Client: Which surface does this antibody Fv cover?

Consultant: A patch of loops and helices on bacterial small ribosomal subunit protein uS9, mixing charged and hydrophobic side chains. Every complex here is modelled and every outcome predicted, not measured.

Client: The target sequence is: MTKTIEKESKNKEELINFKGKFIAAIGRRKTAGAQVRLYKNGAGIITINQQKISQYLPTDYLRAVVSQPLKLTGHLKDLDFSIVAKGSGKKSQAEAMRHGIARALILLDKELKPVFKPKGWLTRDSRKKERKKPGLKKARRAPQWAKR

The starting binder is: VH: DVQLQESGPSLVKPSQTLSLTCSVTGDSDGNSISSWIRKFPGNRLEYMGYVNRGGNTEYNPSLKSRISITRDTSKNQYYLDLNSVTTEDTATYYCANTRYGYWGQGTLVTVSA VL: DIVLTQSPATLSVTPGNSVSLSCRASQSIDMTLHWYQQKSHESPRLLIKFARSRLSGIPSRFSGSGSGTDFTLSINSVETEDFGMYFCQQGPELIETFGGGTKLEIK

A model of the two together, with the target as the first chain:
């Protein structure tokens, strides 16, 4: 019992302290967003909103959605991820996380792009309604995001 | 530069346990997956299994009852134990991280009475 | 289990000529196929990742192609240092497998 609490605290402290370098990427699905941090030389740990993936995503289906890019490329056991997910429901969040993980993996290894592209994991489904206000539709702020 | 180096006996008797050590030196983004691969006479390669940074393992089903891969994080070493060897386990054993293309030089282990 | 079948087993070529080495997977592996070279008394050397991606430092005469089940390693204008064994390997999240190899030898 006590050692479990210490282990979780050490894991949280390690991720918060940013002792290792990380690669950042953003994933999106409908109104859901995922801020993904990829850490090299990891142990296969995925945390979502400072919880283990098994705690945050209770079903095997949702966990599989998040893990798909890692499983396909053989990175399920050698990278760590710290993800902040928000918006919409757990299914949309899982898809946003998959999108962000795929993007982070491509920043790690550009040669993964041809592997992900046929799967559709690099595109955001943008079929949510746009705002209808007359006049101005502001440009997205993707340039700052894309520079990472 | 990541370097991997195998060490251990070059001769093991049948029914004994083959034990090898891989020492890892240099900076490495790939040392999170520590693998053992062997090459038989006749040039057939077989992936034996791995241990990751967290101590999780996955083994080739053909070896699952006989193999153990472990690591010592404080020494930057990982280990292969293959139990109950026979002459058919004679091979050159490599430690490797195949994801990044890092391989040791290999060590020939002969299983003979 | 995924089986990788390489052909031919041996390929004799005169330096300067071009060759193609084949690897066929028993089921689709998308693009998760990798190519290694191994010369006598050396460790395997990774040449190509994900079917087509040549690693840094690998000469441009090496190229890979294919997806699904049929993959090819091409060597344009073979040089004397290219002789040796060539292996294909697939290795997503499960136990990785290797092909039986193609020996490239001087004609």
């Amino acid at each position: 019992m006590t050692k479990t609490i210490e282990k979780e605290s050490k894991n949280k402290e390690e991720l918060i302290n940013f002792k290792g370098k990380f690669i950042a990427a953003i994933g999106r699905r409908k109104t859901a967003g995922a801020q993904v941090r990829l850490y090299k030389n990891g142990a296969g740990i995925i945390t979502i909103n400072q919880q283990k993936i098994s705690q945050y995503l209770p079903t095997d289906y949702l966990r599989a959605v998040v893990s798909q890019p890692l499983k396909l490329t053989g990175h399920l056991k050698d990278l760590d991820f710290s993800i902040v997910a928000k918006g919409s429901g757990k299914k949309s969040q899982a898809e946003a996380m998959r999108h962000g993980i795929a993007r982070a993996l491509i920043l790690l290894d550009k040669e993964l792009k041809p592997v992900f592209k046929p799967k559709g994991w690099l595109t955001r489904d943008s079929r949510k309604k746009e705002r209808k206000k007359p006049g101005l539709k502001k440009a997205r702020r993707a340039p700052q995001w894309a520079k990472r | 530069d990541v370097q991997l180096q195998e060490s251990g006996p070059s001769l093991v008797k049948p029914s004994q346990t083959l034990s090898l050590t891989c020492s890892v030196t240099g900076d490495s983004d790939g040392n999170s997956i520590s693998s053992w691969i062997r090459k038989f006479p006749g040039n057939r390669l077989e992936y034996m299994g791995y241990v990751n940074r967290g101590g999780n393992t996955e083994y080739n089903p053909s070896l699952k009852s006989r193999i153990s891969i472990t690591r010592d994080t404080s020494k930057n070493q990982y280990y292969l134990d293959l139990n109950s060897v026979t002459t058919e386990d004679t091979a050159t054993y490599y430690c490797a991280n195949t994801r990044y293309g890092y391989w040791g030089q290999g060590t020939l282990v002969t299983v003979s009475a | 289990d995924i089986v990788l079948t390489q052909s031919p087993a041996t390929l004799s070529v005169t330096p300067g000529n071009s060759v193609s080495l084949s690897c066929r997977a028993s089921q689709s592996i998308d693009m998760t196929l990798h190519w290694y070279q191994q010369k006598s008394h050396e460790s395997p050397r990774l040449l190509i990742k994900f079917a087509r991606s040549r690693l840094s430092g690998i000469p441009s005469r090496f190229s890979g192609s294919g997806s699904g089940t049929d993959f090819t390693l091409s060597i344009n204008s073979v040089e004397t240092e290219d002789f040796g064994m060539y292996f294909c390997q697939q290795g997503p999240e499960l136990i990785e497998t290797f092909g039986g190899g193609t020996k490239l030898e001087i004609k």

Consultant: Numbering is sequential along each chain. H: and L: mark the binder's heavy and light chains; unprefixed residues are the target's.

Client: Relative to the start, would H:I33Y + H:G54Y + H:R99H raise or lower binding?

Consultant: Lower it sharply, the prediction says. Originally H:Ile33 rests against Lys77 and Asp78, H:Gly54 grazes Ala43, and H:Arg99 hydrogen-bonds to Gly74's backbone and pairs with Asp78. The variant has no reliable pose, so the cause is unresolved.

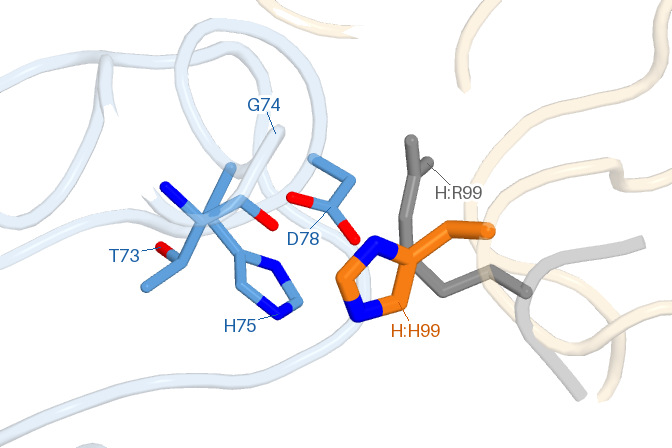
H:R99H, old side chain gray and new orange, with target residues Gly74, His75 and Asp78 in blue. Throughout, dashed lines are the polar contacts of just the one model drawn; the text goes by what most predictions agree on, which may be fewer bonds.

Client: Classify H:D29E + H:I33L: affinity-enhancing, affinity-reducing or neutral?

Consultant: Affinity-enhancing, as modelled; it becomes the current lead. In CDR-H1, H:Glu29 trades a Lys40 salt bridge for packing and a backbone hydrogen bond with Asn41. H:Leu33 keeps Asp78 but leaves Lys77. These exchanges don't clearly explain the gain.

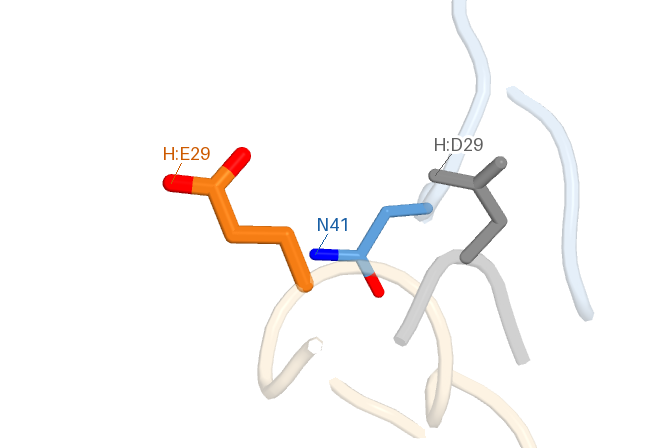
H:D29E beside Asn41, with the old binder overlaid on the new pose.

Client: Rate H:G54N + L:F50W + L:P92F: helps, hurts or neutral?

Consultant: Hurts, by prediction. H:Asn54 meets Ala43, and L:Trp50 adds a hydrogen bond to Asp109, while L:Phe92 only brushes Lys71. The binder shifts, perhaps to accommodate the added bulk.

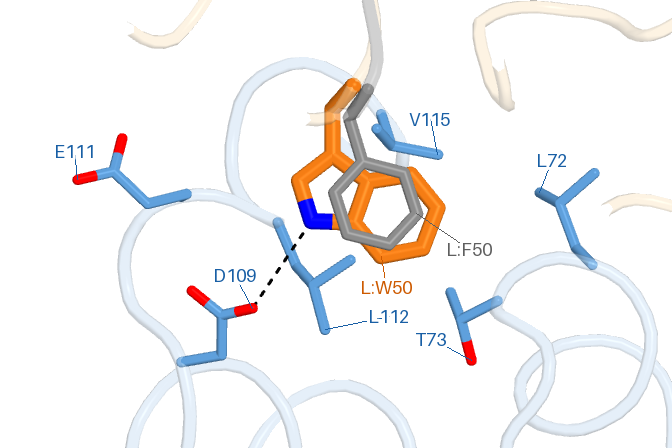
L:F50W with Thr73, Asp109, Leu112 and Val115.

Client: Would H:S32E + L:G91Y count as affinity-maturing?

Consultant: No, it erodes predicted affinity. H:Glu32 touches Asn41, as serine does, but brings negative charge near Asp78, plausibly repelling it. L:Tyr91 makes little more contact than glycine. The pose moves, though H:Arg99 regains its Asp78 salt bridge.

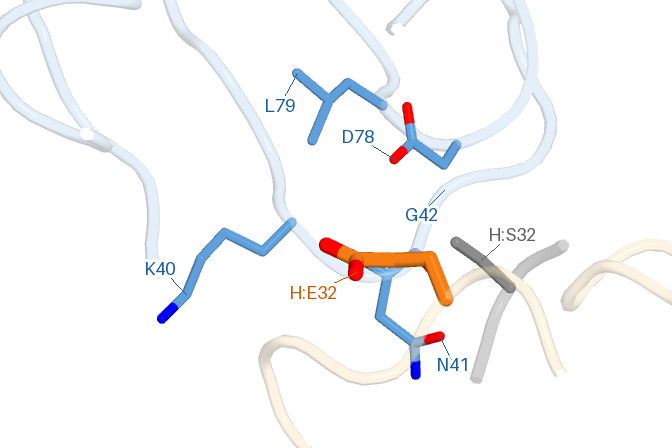
H:S32E with Lys40, Asn41 and Asp78.

Client: Does H:S32V + L:L94F make a weaker binder or not?

Consultant: Yes, a weaker one is expected. H:Val32 gives up serine's hold on Asn41, and L:Phe94 loses leucine's contact with Lys77. The binder repositions, and new contacts elsewhere apparently fail to compensate.

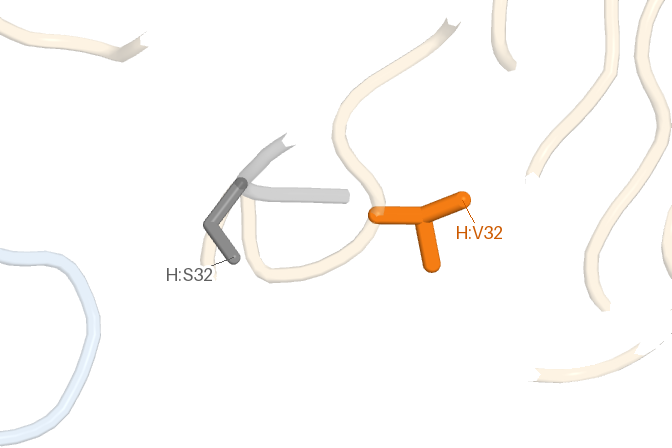
H:S32V, with the old binder overlaid on the new pose.

Client: Is binding lost, kept or gained with H:S32G + L:G91R?

Consultant: Gained, as computed, making this the current lead. H:Gly32 loses the Asn41 hydrogen bond, and L:Arg91 only skims Thr73 and Gly74. The benefit may be indirect: H:Leu33 now reaches Lys77, and L:Lys49 reaches Glu111.

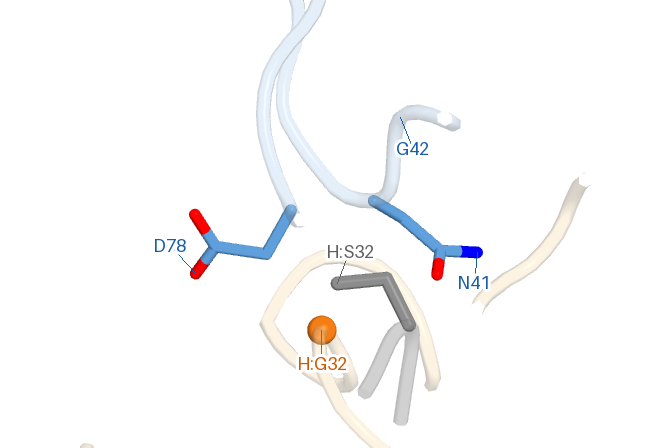
H:S32G with Asn41, Gly42 and Asp78.

Client: Would H:L33N + L:L94V raise or lower binding against the current lead?

Consultant: Lower it greatly, in the model. Polar H:Asn33 retains only Asp78, and shorter L:Val94 loses Gly74 and Lys77. Both leucines probably matter by cradling Lys77's hydrocarbon stem.

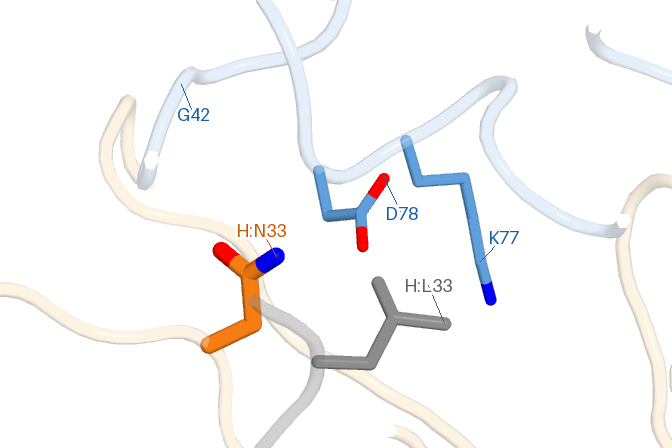
H:L33N with Gly42, Lys77 and Asp78.

Client: How would you classify H:S28M + L:D30R?

Consultant: Strongly affinity-reducing, by prediction. L:Asp30 forms a salt bridge with Lys119 and touches Leu72; arginine instead sets two positive charges together, the likely problem. The pose shifts and other light-chain contacts break. H:Met28, like serine, merely grazes Asn41.

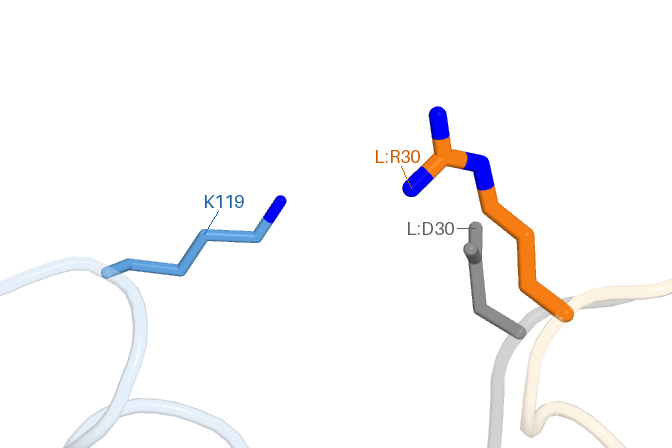
L:D30R near Lys119, with the old binder overlaid on the new pose.

Client: Does L:T32N + L:S53A + L:P92I help, hurt or neither?

Consultant: It is predicted to help, and becomes the current lead. L:Asn32 replaces packing against Leu72 with a hydrogen bond to its backbone. L:Ile92 covers both Lys71 and Leu72, where proline covers only Leu72. L:Ala53 still touches Glu111 but loses its hydrogen bond. The heavy chain gains hydrogen bonds to Asn41, Ala43 and Lys77, so the benefit may be distributed.

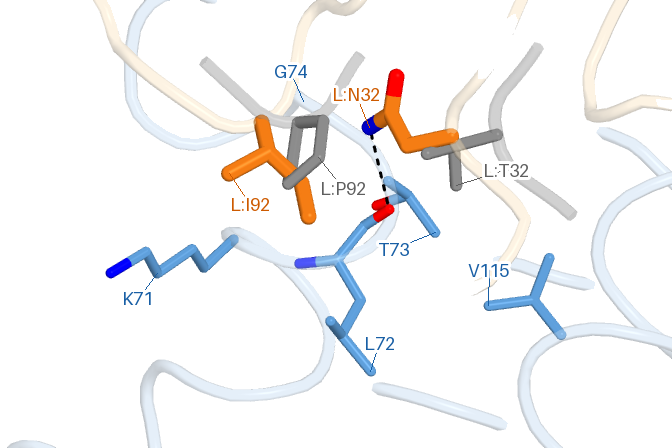
L:P92I and L:T32N with Lys71, Leu72 and Thr73.

Client: Would L:I92G + L:E93K mature affinity?

Consultant: No, modelled affinity falls steeply. L:Gly92 has no side chain to lay against Lys71 and Leu72, and those three heavy-chain hydrogen bonds vanish. Neither L:Glu93 nor L:Lys93 makes stable contact, although the charge reversal could matter near this lysine-rich surface.

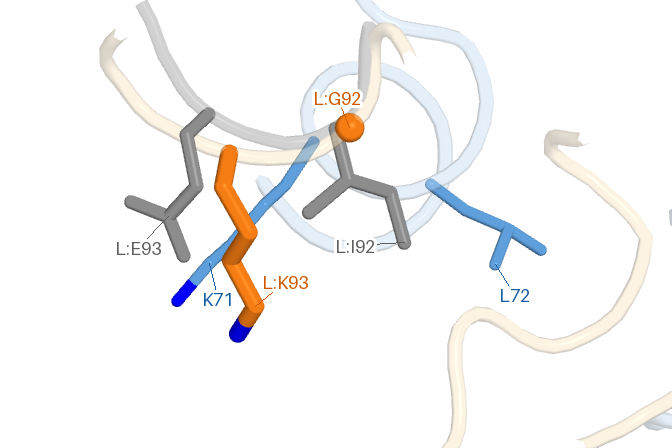
L:I92G and L:E93K with Lys71 and Leu72.

Client: I wonder whether or not H:R53P + L:F50I + L:L94M makes a weaker binder.

Consultant: Weaker, according to the prediction. H:Pro53 touches Gly42 but loses arginine's hydrogen bond to Asn41. L:Ile50 leaves Thr73 and Val115, suggesting that an aromatic ring spans this patch better. L:Met94 still touches Lys77 but loses the hydrogen bond there and the contact with Leu76.

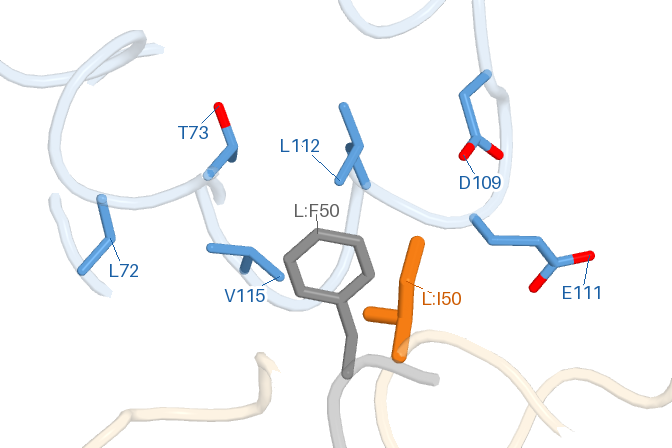
L:F50I with Thr73, Glu111, Leu112 and Val115.

Client: Is binding lost, kept or gained with H:G32H + L:F50W?

Consultant: Predicted binding is roughly preserved; the current lead stays. H:His32, like glycine, hardly meets Asn41. L:Trp50 keeps phenylalanine's contacts, adding Glu111 and an Asp109 hydrogen bond. Contacts lost at H:Glu29 and L:Ile92 may offset that.

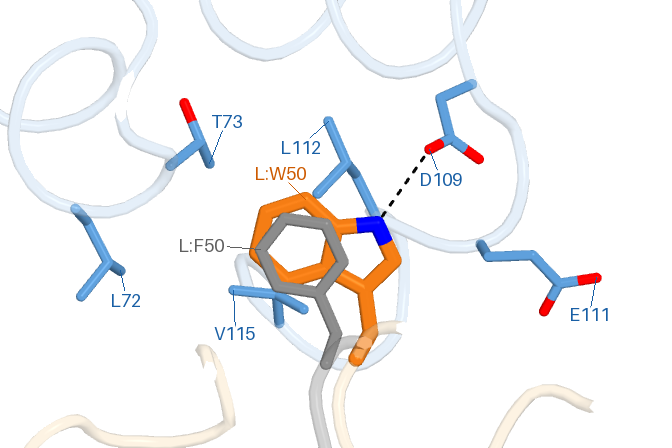
L:F50W with Asp109, Glu111, Leu112 and Val115.

Client: Should H:E29K + H:G32S + L:I92W raise or lower binding?

Consultant: A large drop is expected. H:Lys29 forfeits the Lys40 salt bridge and Asn41 hydrogen bond, and bonds to Ala43 and Lys77 disappear elsewhere. H:Ser32 settles against Asn41 and L:Trp92 keeps isoleucine's partners, so the charge reversal is a plausible, unisolated cause.

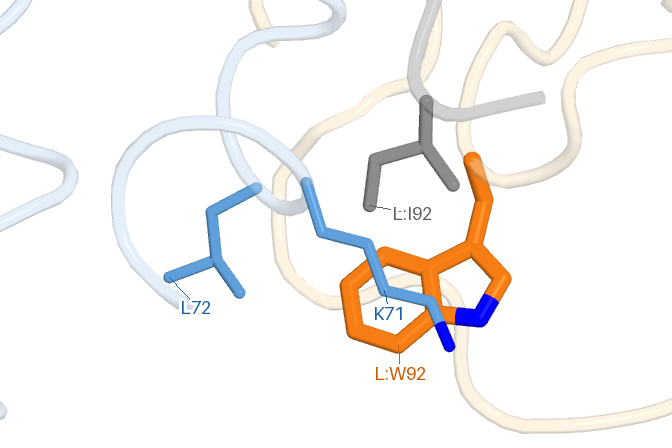
L:I92W with Lys71 and Leu72.

Client: Classify H:G32D + H:Y50M + L:R91W.

Consultant: Affinity-reducing, as computed. H:Asp32 remains peripheral, H:Met50 keeps tyrosine's Lys77 contact, and L:Trp91 gains a hydrogen bond to Thr73's backbone. Losing H:Arg99's salt bridge with Asp78, plus hydrogen bonds to Ala43 and Lys77, may outweigh that.

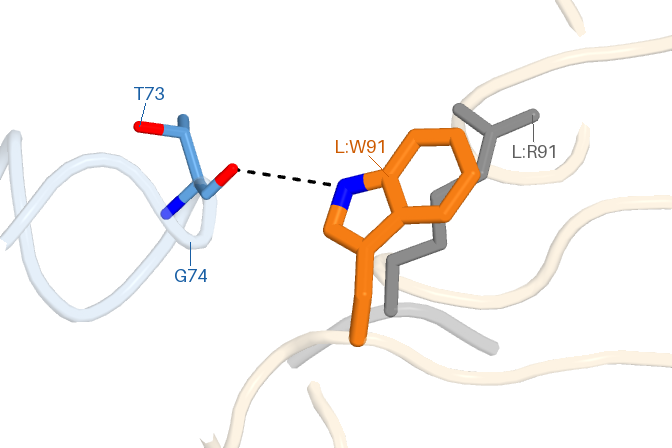
L:R91W with Thr73 and Gly74.

Client: Which design is best overall?

Consultant: The one carrying H:D29E + H:S32G + H:I33L + L:T32N + L:S53A + L:G91R + L:P92I. It is predicted to bind far better than the start, with a confidently modelled interface.

Its sequence is: VH: DVQLQESGPSLVKPSQTLSLTCSVTGDSEGNGLSSWIRKFPGNRLEYMGYVNRGGNTEYNPSLKSRISITRDTSKNQYYLDLNSVTTEDTATYYCANTRYGYWGQGTLVTVSA VL: DIVLTQSPATLSVTPGNSVSLSCRASQSIDMNLHWYQQKSHESPRLLIKFARARLSGIPSRFSGSGSGTDFTLSINSVETEDFGMYFCQQRIELIETFGGGTKLEIK

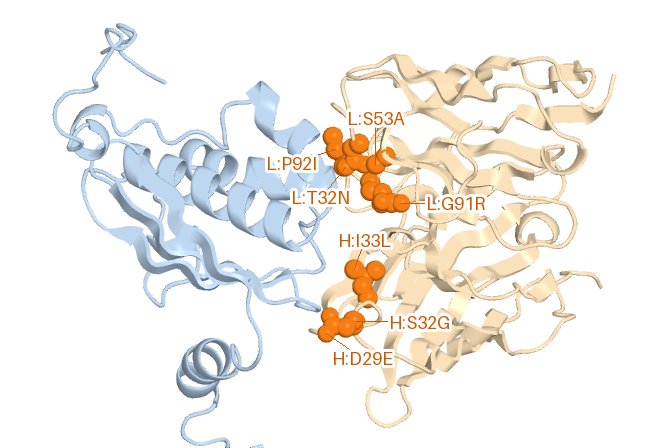
The final complex, target pale blue and binder pale orange, with side chains that differ from the start as orange spheres.

Client: What does this target want from a binder?

Consultant: The mutations come in groups, so individual preferences are inferences. The predictions favor complementary charges: H:Glu29 at Lys40, L:Asp30 at Lys119, L:Glu96 at Lys77, H:Arg99 at Asp78 and L:Lys49 at Asp109.

They also favor fitted hydrophobic side chains: H:Leu33 and L:Leu94 around Lys77, L:Ile92 against Lys71 and Leu72, and an aromatic such as L:Phe50 over Leu112 and Val115. Polar L:Asn32, H:Asn52, H:Arg53 and H:Asn56 hydrogen-bond to exposed target backbone.

They disfavor positive charges facing Lys40 or Lys119, acidic replacements for H:Gly32 near Asp78, and stripping away the packing around Leu72 and Lys77.